# Designing a minibinder for a bacterial DNA repair methyltransferase

Our target is methylated-DNA--[protein]-cysteine S-methyltransferase from Betaproteobacteria: MRTPAQGYSDASFDAVIAFPAMRVAVRTRGATVTAIVYLPPEVPVMAPRNRLAERAARQIERYRADPDTVFDLPLQRCGTPFQRDVWRALERIPRGQTRSYGALARSLGTAARAVGQACGENRFPVVIPCHRVVAASGIGGFAHARGGYLLEAKRWLLAHERAL

We start from this 85-residue minibinder: SLDEEIAALKELLQFLAELYADLFELFREEAAERRAQADDDDDDDYDEYDRRTEEEERILEEVHGAMKKVKARIDELEAERRRRQ

Co-folded model of the target and the binder:
Amino acid sequence: MRTPAQGYSDASFDAVIAFPAMRVAVRTRGATVTAIVYLPPEVPVMAPRNRLAERAARQIERYRADPDTVFDLPLQRCGTPFQRDVWRALERIPRGQTRSYGALARSLGTAARAVGQACGENRFPVVIPCHRVVAASGIGGFAHARGGYLLEAKRWLLAHERAL
Amino acid sequence: SLDEEIAALKELLQFLAELYADLFELFREEAAERRAQADDDDDDDYDEYDRRTEEEERILEEVHGAMKKVKARIDELEAERRRRQ
Repeated sequence: MRTPAQGYSDASFDAVIAFPAMRVAVRTRGATVTAIVYLPPEVPVMAPRNRLAERAARQIERYRADPDTVFDLPLQRCGTPFQRDVWRALERIPRGQTRSYGALARSLGTAARAVGQACGENRFPVVIPCHRVVAASGIGGFAHARGGYLLEAKRWLLAHERAL
Repeated sequence: SLDEEIAALKELLQFLAELYADLFELFREEAAERRAQADDDDDDDYDEYDRRTEEEERILEEVHGAMKKVKARIDELEAERRRRQ
């Protein structure tokens, strides 16, 4: 039986970085980054609590200033084989470009819906650029949401990368 | 005191942020479990299939709303503190 303290400690952040439309929070455990999470802009900024969180925060802050930043972080291995195939395809989308869910699905031999689900399950947004996948009719959803601060975050990221 | 009230509100805001993150992750996991059980091969838009339930959305909106109110109160008190100096 999981205790509240265990669940609560899993939610603790090791860094929180401000972006114009949202906060980018980082979780680490040992030598790996275990999550990157978008949070509402009201969440307090938090200085890194450990060396890996500091490394992550510096790269994320560098990206905030320069969209051509290359990330080099030890990300926790996760996801199904299909999810990992999608996430690898996301990493191949160059800064300044986008792909439709359909186009990416065709390259992977699957359906656009399945690609969209895998994009929404991305545990490392920003570093794995799921914001670069859009609907044929517009920007589409983001992180399982269709509005609010998360859609504004996607718009900001694409504009920052000059992909709009 | 003014300083003590500000400090207490900042601790409350931190608690709400951690609660939001916990709920967000929980609801993401529950949505994924619903997807794994669904018999759904439609070509519908991505946005329509990964939706949280209306109740889950309401819960997240309530927590986010509380954060906005606490943040606004902190800002008011910090402005008052500056005026007293």

Let's begin with the site. The binder's two helices meet the target around its Pro40, Glu42, Val43 and Pro44. The first helix continues past target Phe13 and Glu121, and the connecting loop reaches target Tyr101 and Arg113. Every structure and binding effect here is computed; nothing has been measured. We compare each mutant with the current lead, the best design so far.

1. We begin with E18T+K68R. Binder Glu18 grazes target Tyr8 and Ala11, and Lys68 rests against target Glu42. On this binder, the pair is predicted to bind about as tightly as the starting design, which stays the lead. Thr18 settles against target Ala11, and Arg68 keeps the Glu42 contact. Arginine preserves a long, positive side chain beside an acid, which may be why little changes.

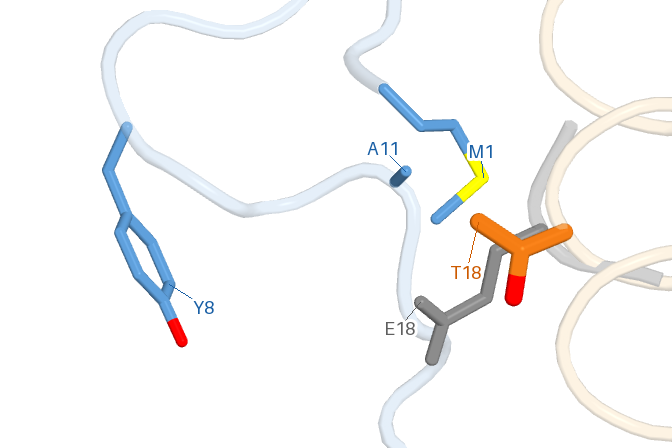
E18T near target Met1, Tyr8 and Ala11, with the old side chain gray, the new one orange and target residues blue. These views use one predicted model apiece and draw its polar contacts as dashes; some don't hold up in repeat predictions, and the text doesn't count them.

2. Next is R28D+K71L. Binder Arg28 lies against target Glu121, close to the similarly positive Arg123, and Lys71 touches target Glu42. Here is the call: predicted binding is down, so we keep neither change. Asp28 only brushes target His144, while Leu71 still meets Glu42. Both changes remove a positive charge beside a target glutamate, so either could be responsible.

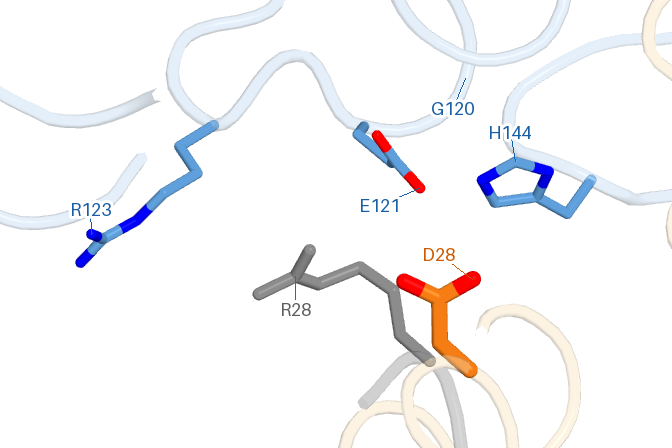
R28D with target Gly120, Glu121, Arg123 and His144.

3. D40K+Y49E takes us to the binder's loop, where Asp40 forms a salt bridge with target Arg113 and Tyr49 skims target Gln117. Binding-wise, this mutant is predicted to be improved, and it becomes the current lead. Neither new residue holds a lasting contact, but the binder shifts: its Ala21 and Phe24 reach target Leu39 and Val37, and its Glu25 pairs with target Arg27. The benefit seems indirect, and we cannot assign it to either change.

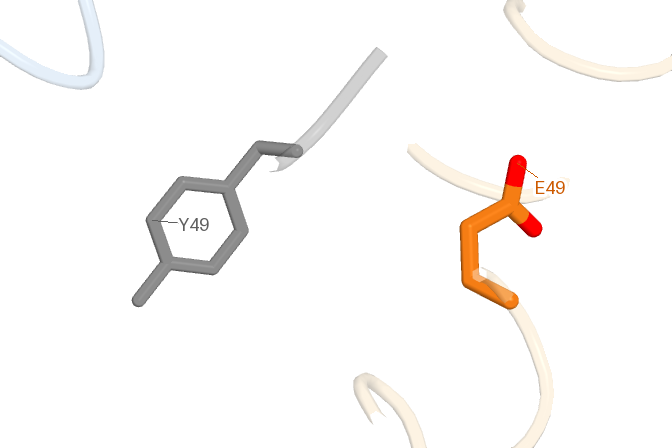
Y49E, with the old binder laid onto the new pose and no target residue close enough to draw.

4. Now take A17D+F24N. Binder Ala17 sits against target Val43, and Phe24 against target Val37. The prediction for this pair is far looser binding, and the lead stands. No reliable bound arrangement emerges. Both changes put polar groups against valines, probably costing them their surrounding water without offering a partner in return.

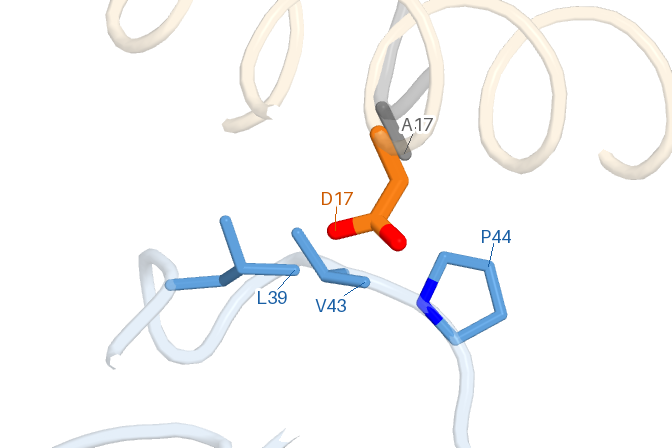
A17D laid onto the earlier design's pose, with target Leu39, Val43 and Pro44.

5. R35F changes a first-helix arginine that only just reaches target Gln117. The computed call is that binding is up, and we carry Phe35 forward. The ring lies against target Phe82 and Gln117, and as the binder shifts, its Asp22 meets target Tyr8. This patch appears to suit a broad, uncharged surface better than a flexible, charged one.

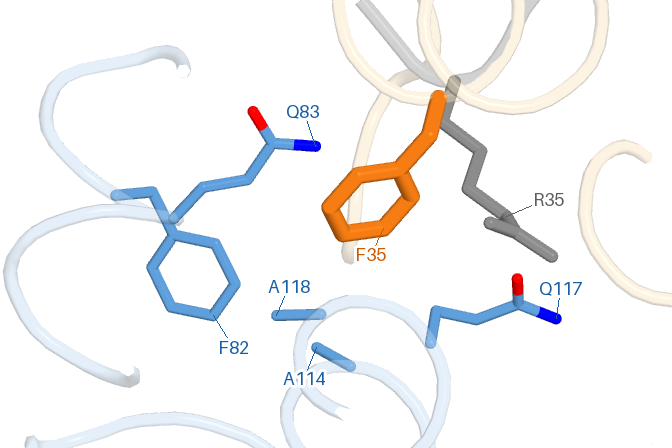
R35F, with the old binder laid onto the new pose, near target Phe82, Ala114 and Gln117.

6. On the second helix we have M67K. Binder Met67 nestles against target Glu42 and Val43. In binding terms, the mutant is predicted to be severely impaired, so methionine stays. The binder has no dependable placement for us to inspect. Lysine might seem a natural partner for the glutamate, but nonpolar contact with the valine probably matters more.

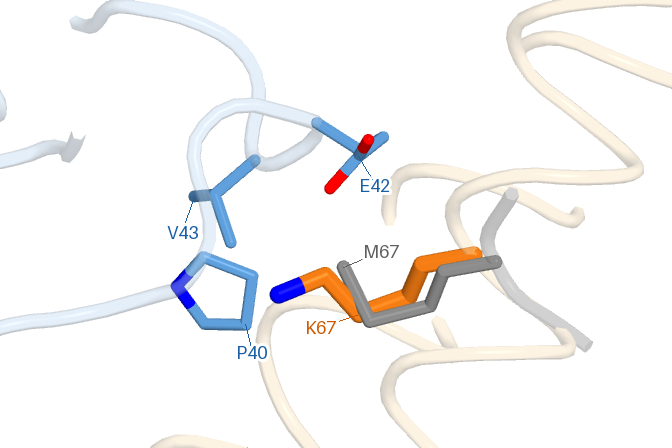
M67K laid onto the earlier design's pose, with target Pro40, Glu42 and Val43.

7. Consider Q14W+M67I. Binder Gln14 brushes target Pro44, while Met67 covers target Glu42 and Val43. This mutant is predicted to bind more tightly and becomes the current lead. Trp14 spreads across target Phe13, Val16, Val43, Pro44 and Met46, and Ile67 keeps methionine's partners. Covering that hydrophobic patch with a large ring is a plausible explanation, although this mutant cannot separate the two changes.

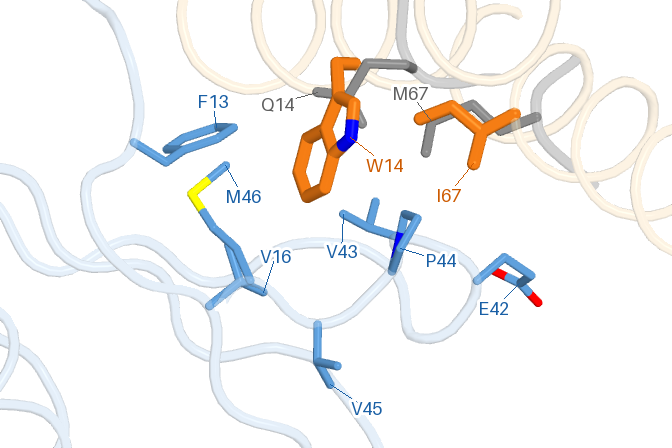
Q14W+M67I with target Phe13, Val16 and Glu42 through Met46.

8. Next comes D22W+E49L. Binder Asp22 forms a salt bridge with target Arg27. In the current lead, Glu49 now touches target Tyr101, Gly116 and Phe142 and hydrogen-bonds to the target backbone from Phe142 to His144. The call: modelled binding is down, and we drop both changes. The binder shifts, leaving Trp22 in faint contact with target Pro4 and Arg27, and Leu49 with target Gln117. Polar interactions seem to be lost for little packing in return.

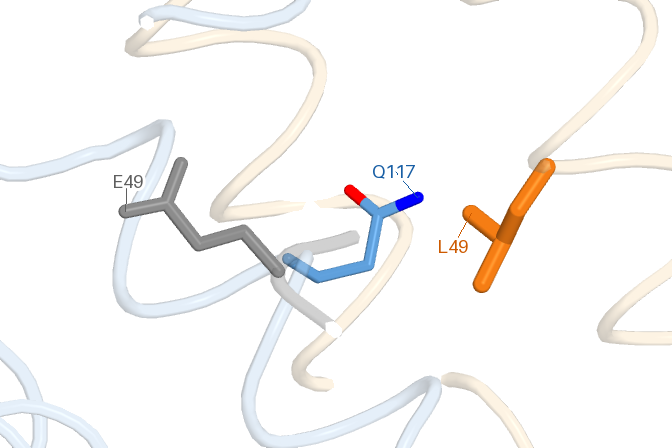
E49L, with the old binder laid onto the new pose, near target Gln117.

9. In F35R+E49I, the outgoing Phe35 rests on target Arg113, Ala114 and Gln117, and Glu49 holds the backbone hydrogen bonds we just met. Binding-wise, the mutant is predicted to be impaired, so the lead is unchanged. In a shifted pose, Arg35 touches target Gln117 and pairs with Glu121, while Ile49 finds no stable partner. The new salt bridge apparently cannot repay the combined losses.

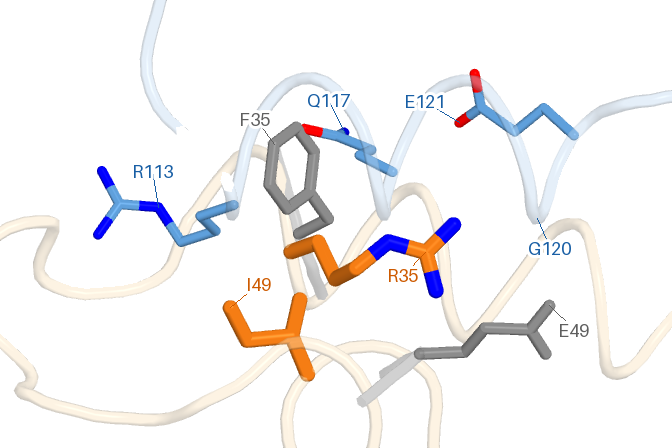
F35R+E49I, with the old binder laid onto the new pose, near target Arg113, Gln117 and Glu121.

10. Now we take A17D alone, replacing the binder alanine that faces target Val43. It is predicted to bind far more loosely, and alanine stays. Again there is no trustworthy pose, so this change does the damage even without F24N. A larger, charged side chain probably fits poorly where a methyl group meets a nonpolar surface.

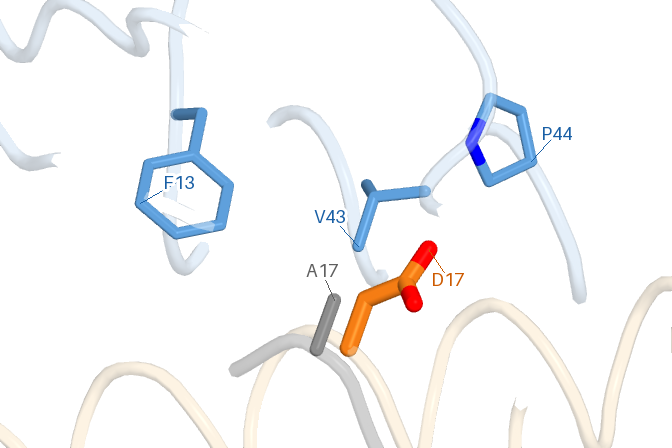
A17D with target Phe13, Val43 and Pro44.

11. Then we have L13Q+D43N. Binder Leu13 leans on target Pro44, and binder Asp43 has no regular target partner. Here the call is flat: predicted binding is about the same, and we keep the current lead. Gln13 still touches the proline, and Asn43 remains free. Glutamine's carbon chain may supply all the contact needed here.

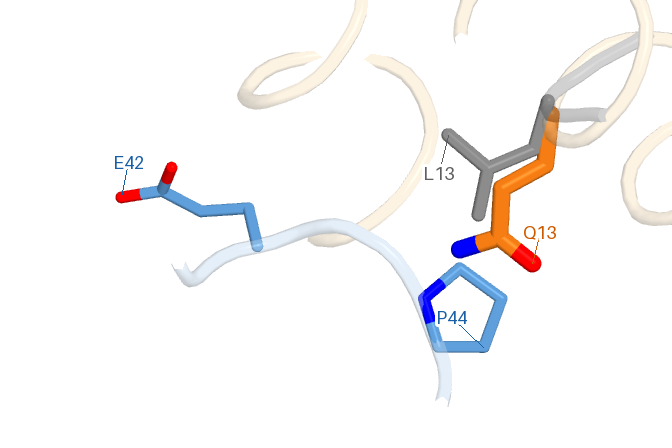
L13Q with target Glu42 and Pro44.

12. D22Y+I67F replaces the aspartate paired with target Arg27 and the isoleucine against target Glu42 and Val43. As for binding, the mutant is computed to be impaired, and we set it aside. Tyr22 merely skims target Pro4. Phe67 keeps isoleucine's partners, but binder Lys71 loses target Glu42. Both mutants with an aromatic at binder position 22 lose the salt bridge, a possible shared cause, though each carries another change.

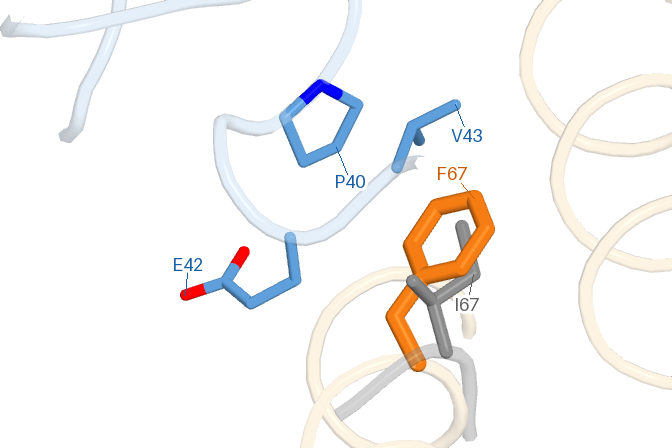
I67F with target Pro40, Glu42 and Val43.

13. We turn to Y20N. Binder Tyr20 lies against target Pro40 and Tyr149 and hydrogen-bonds to the latter. This mutant is expected to bind more tightly, and it becomes the current lead. Asn20 keeps only the proline contact. The binder moves, giving up some contacts around target Ala143 and His144, while its Phe15, Asp45 and Tyr46 gain target Tyr8, Ala136 and Ala112, respectively. The local contacts don't explain the gain; perhaps a smaller side chain lets the binder settle differently.

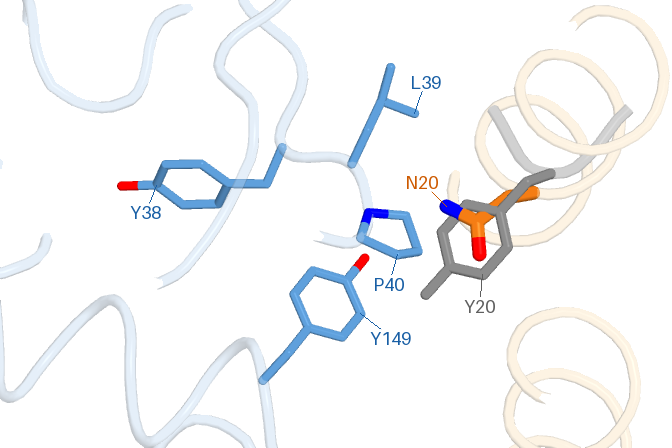
Y20N with target Tyr38, Leu39, Pro40 and Tyr149.

14. Next is A32F+F35D. Binder Ala32 lightly touches target Gln117 and Glu121, and Phe35 covers target Arg113, Ala114 and Gln117. The call is that predicted binding is down, so neither change is kept. Phe32 meets target Gln117 and Asp35 forms a salt bridge with target Arg113, but binder Glu49 loses target His144. Once more, a charge pair may be a poor substitute for the ring at 35, though Phe32 could also contribute.

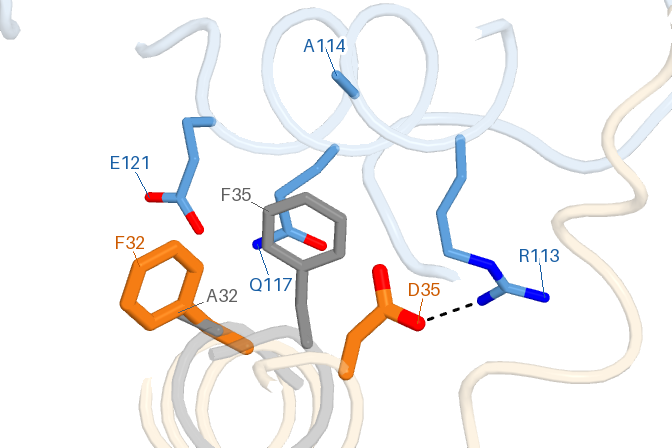
A32F+F35D with target Arg113, Ala114, Gln117 and Glu121.

15. Now consider D3S+W14Q. Binder Asp3 makes no sustained contact, while Trp14 spans the target patch around Phe13, Val43 and Met46. Binding-wise, the mutant is predicted to be greatly impaired, and the lead holds. Ser3 is still unengaged, Gln14 only grazes target Phe13 and Met46, and hydrogen bonds from binder Asp45 and Glu49 disappear. Since position 3 has no partner either way, losing tryptophan is the likelier cause.

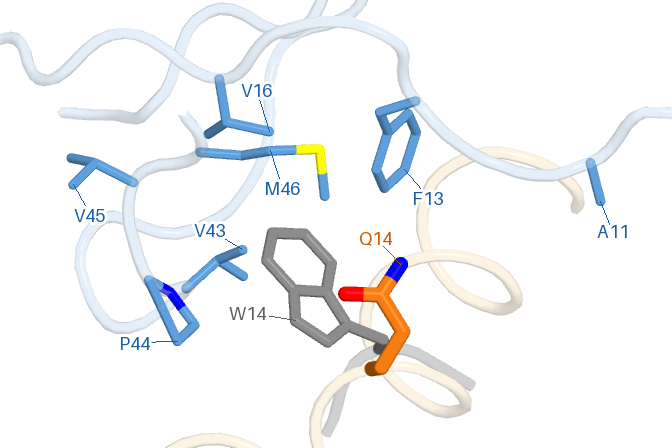
W14Q with target Phe13, Val16, Val43, Pro44 and Met46.

The best design overall is mutant 13, which carries Q14W+Y20N+R35F+D40K+Y49E+M67I. It is predicted to bind far better than the start, with a confidently modelled interface.

Here is its sequence: SLDEEIAALKELLWFLAELNADLFELFREEAAERFAQADKDDDDDYDEEDRRTEEEERILEEVHGAIKKVKARIDELEAERRRRQ

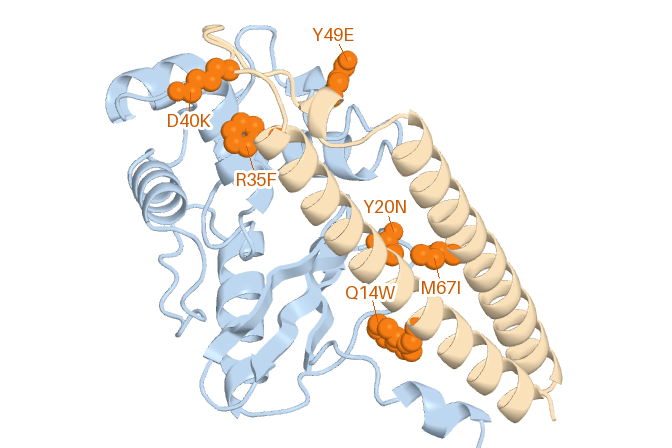
The whole final complex, with the target pale blue, the binder pale orange and side chains that differ from the start as orange spheres.

So what does this target want? Above all, the predictions favor nonpolar contact around target Val43. That means a large aromatic at binder position 14, a small alanine at 17, and an aliphatic side chain at 67, where isoleucine ends up against target Pro40 and Glu42. They also favor phenylalanine at binder 35, against target Arg113, Ala114 and Gln117, and the smaller asparagine over tyrosine at binder 20.

Polar contacts complete the modelled interface, with binder Glu18 reaching target Arg27, Glu48 reaching target Tyr101 and Lys154, and Glu49 reaching target His144. The predictions lean toward keeping Glu49, Asp22, Arg28 and Lys71 on the binder, although that evidence comes from paired changes. Binder positions 13, 18, 43 and 68 appear to tolerate the substitutions tried.

They argue most strongly against aspartate at binder 17, lysine at 67, and giving up the ring at 14. A possible salt bridge is a poor reason to surrender good packing on this target.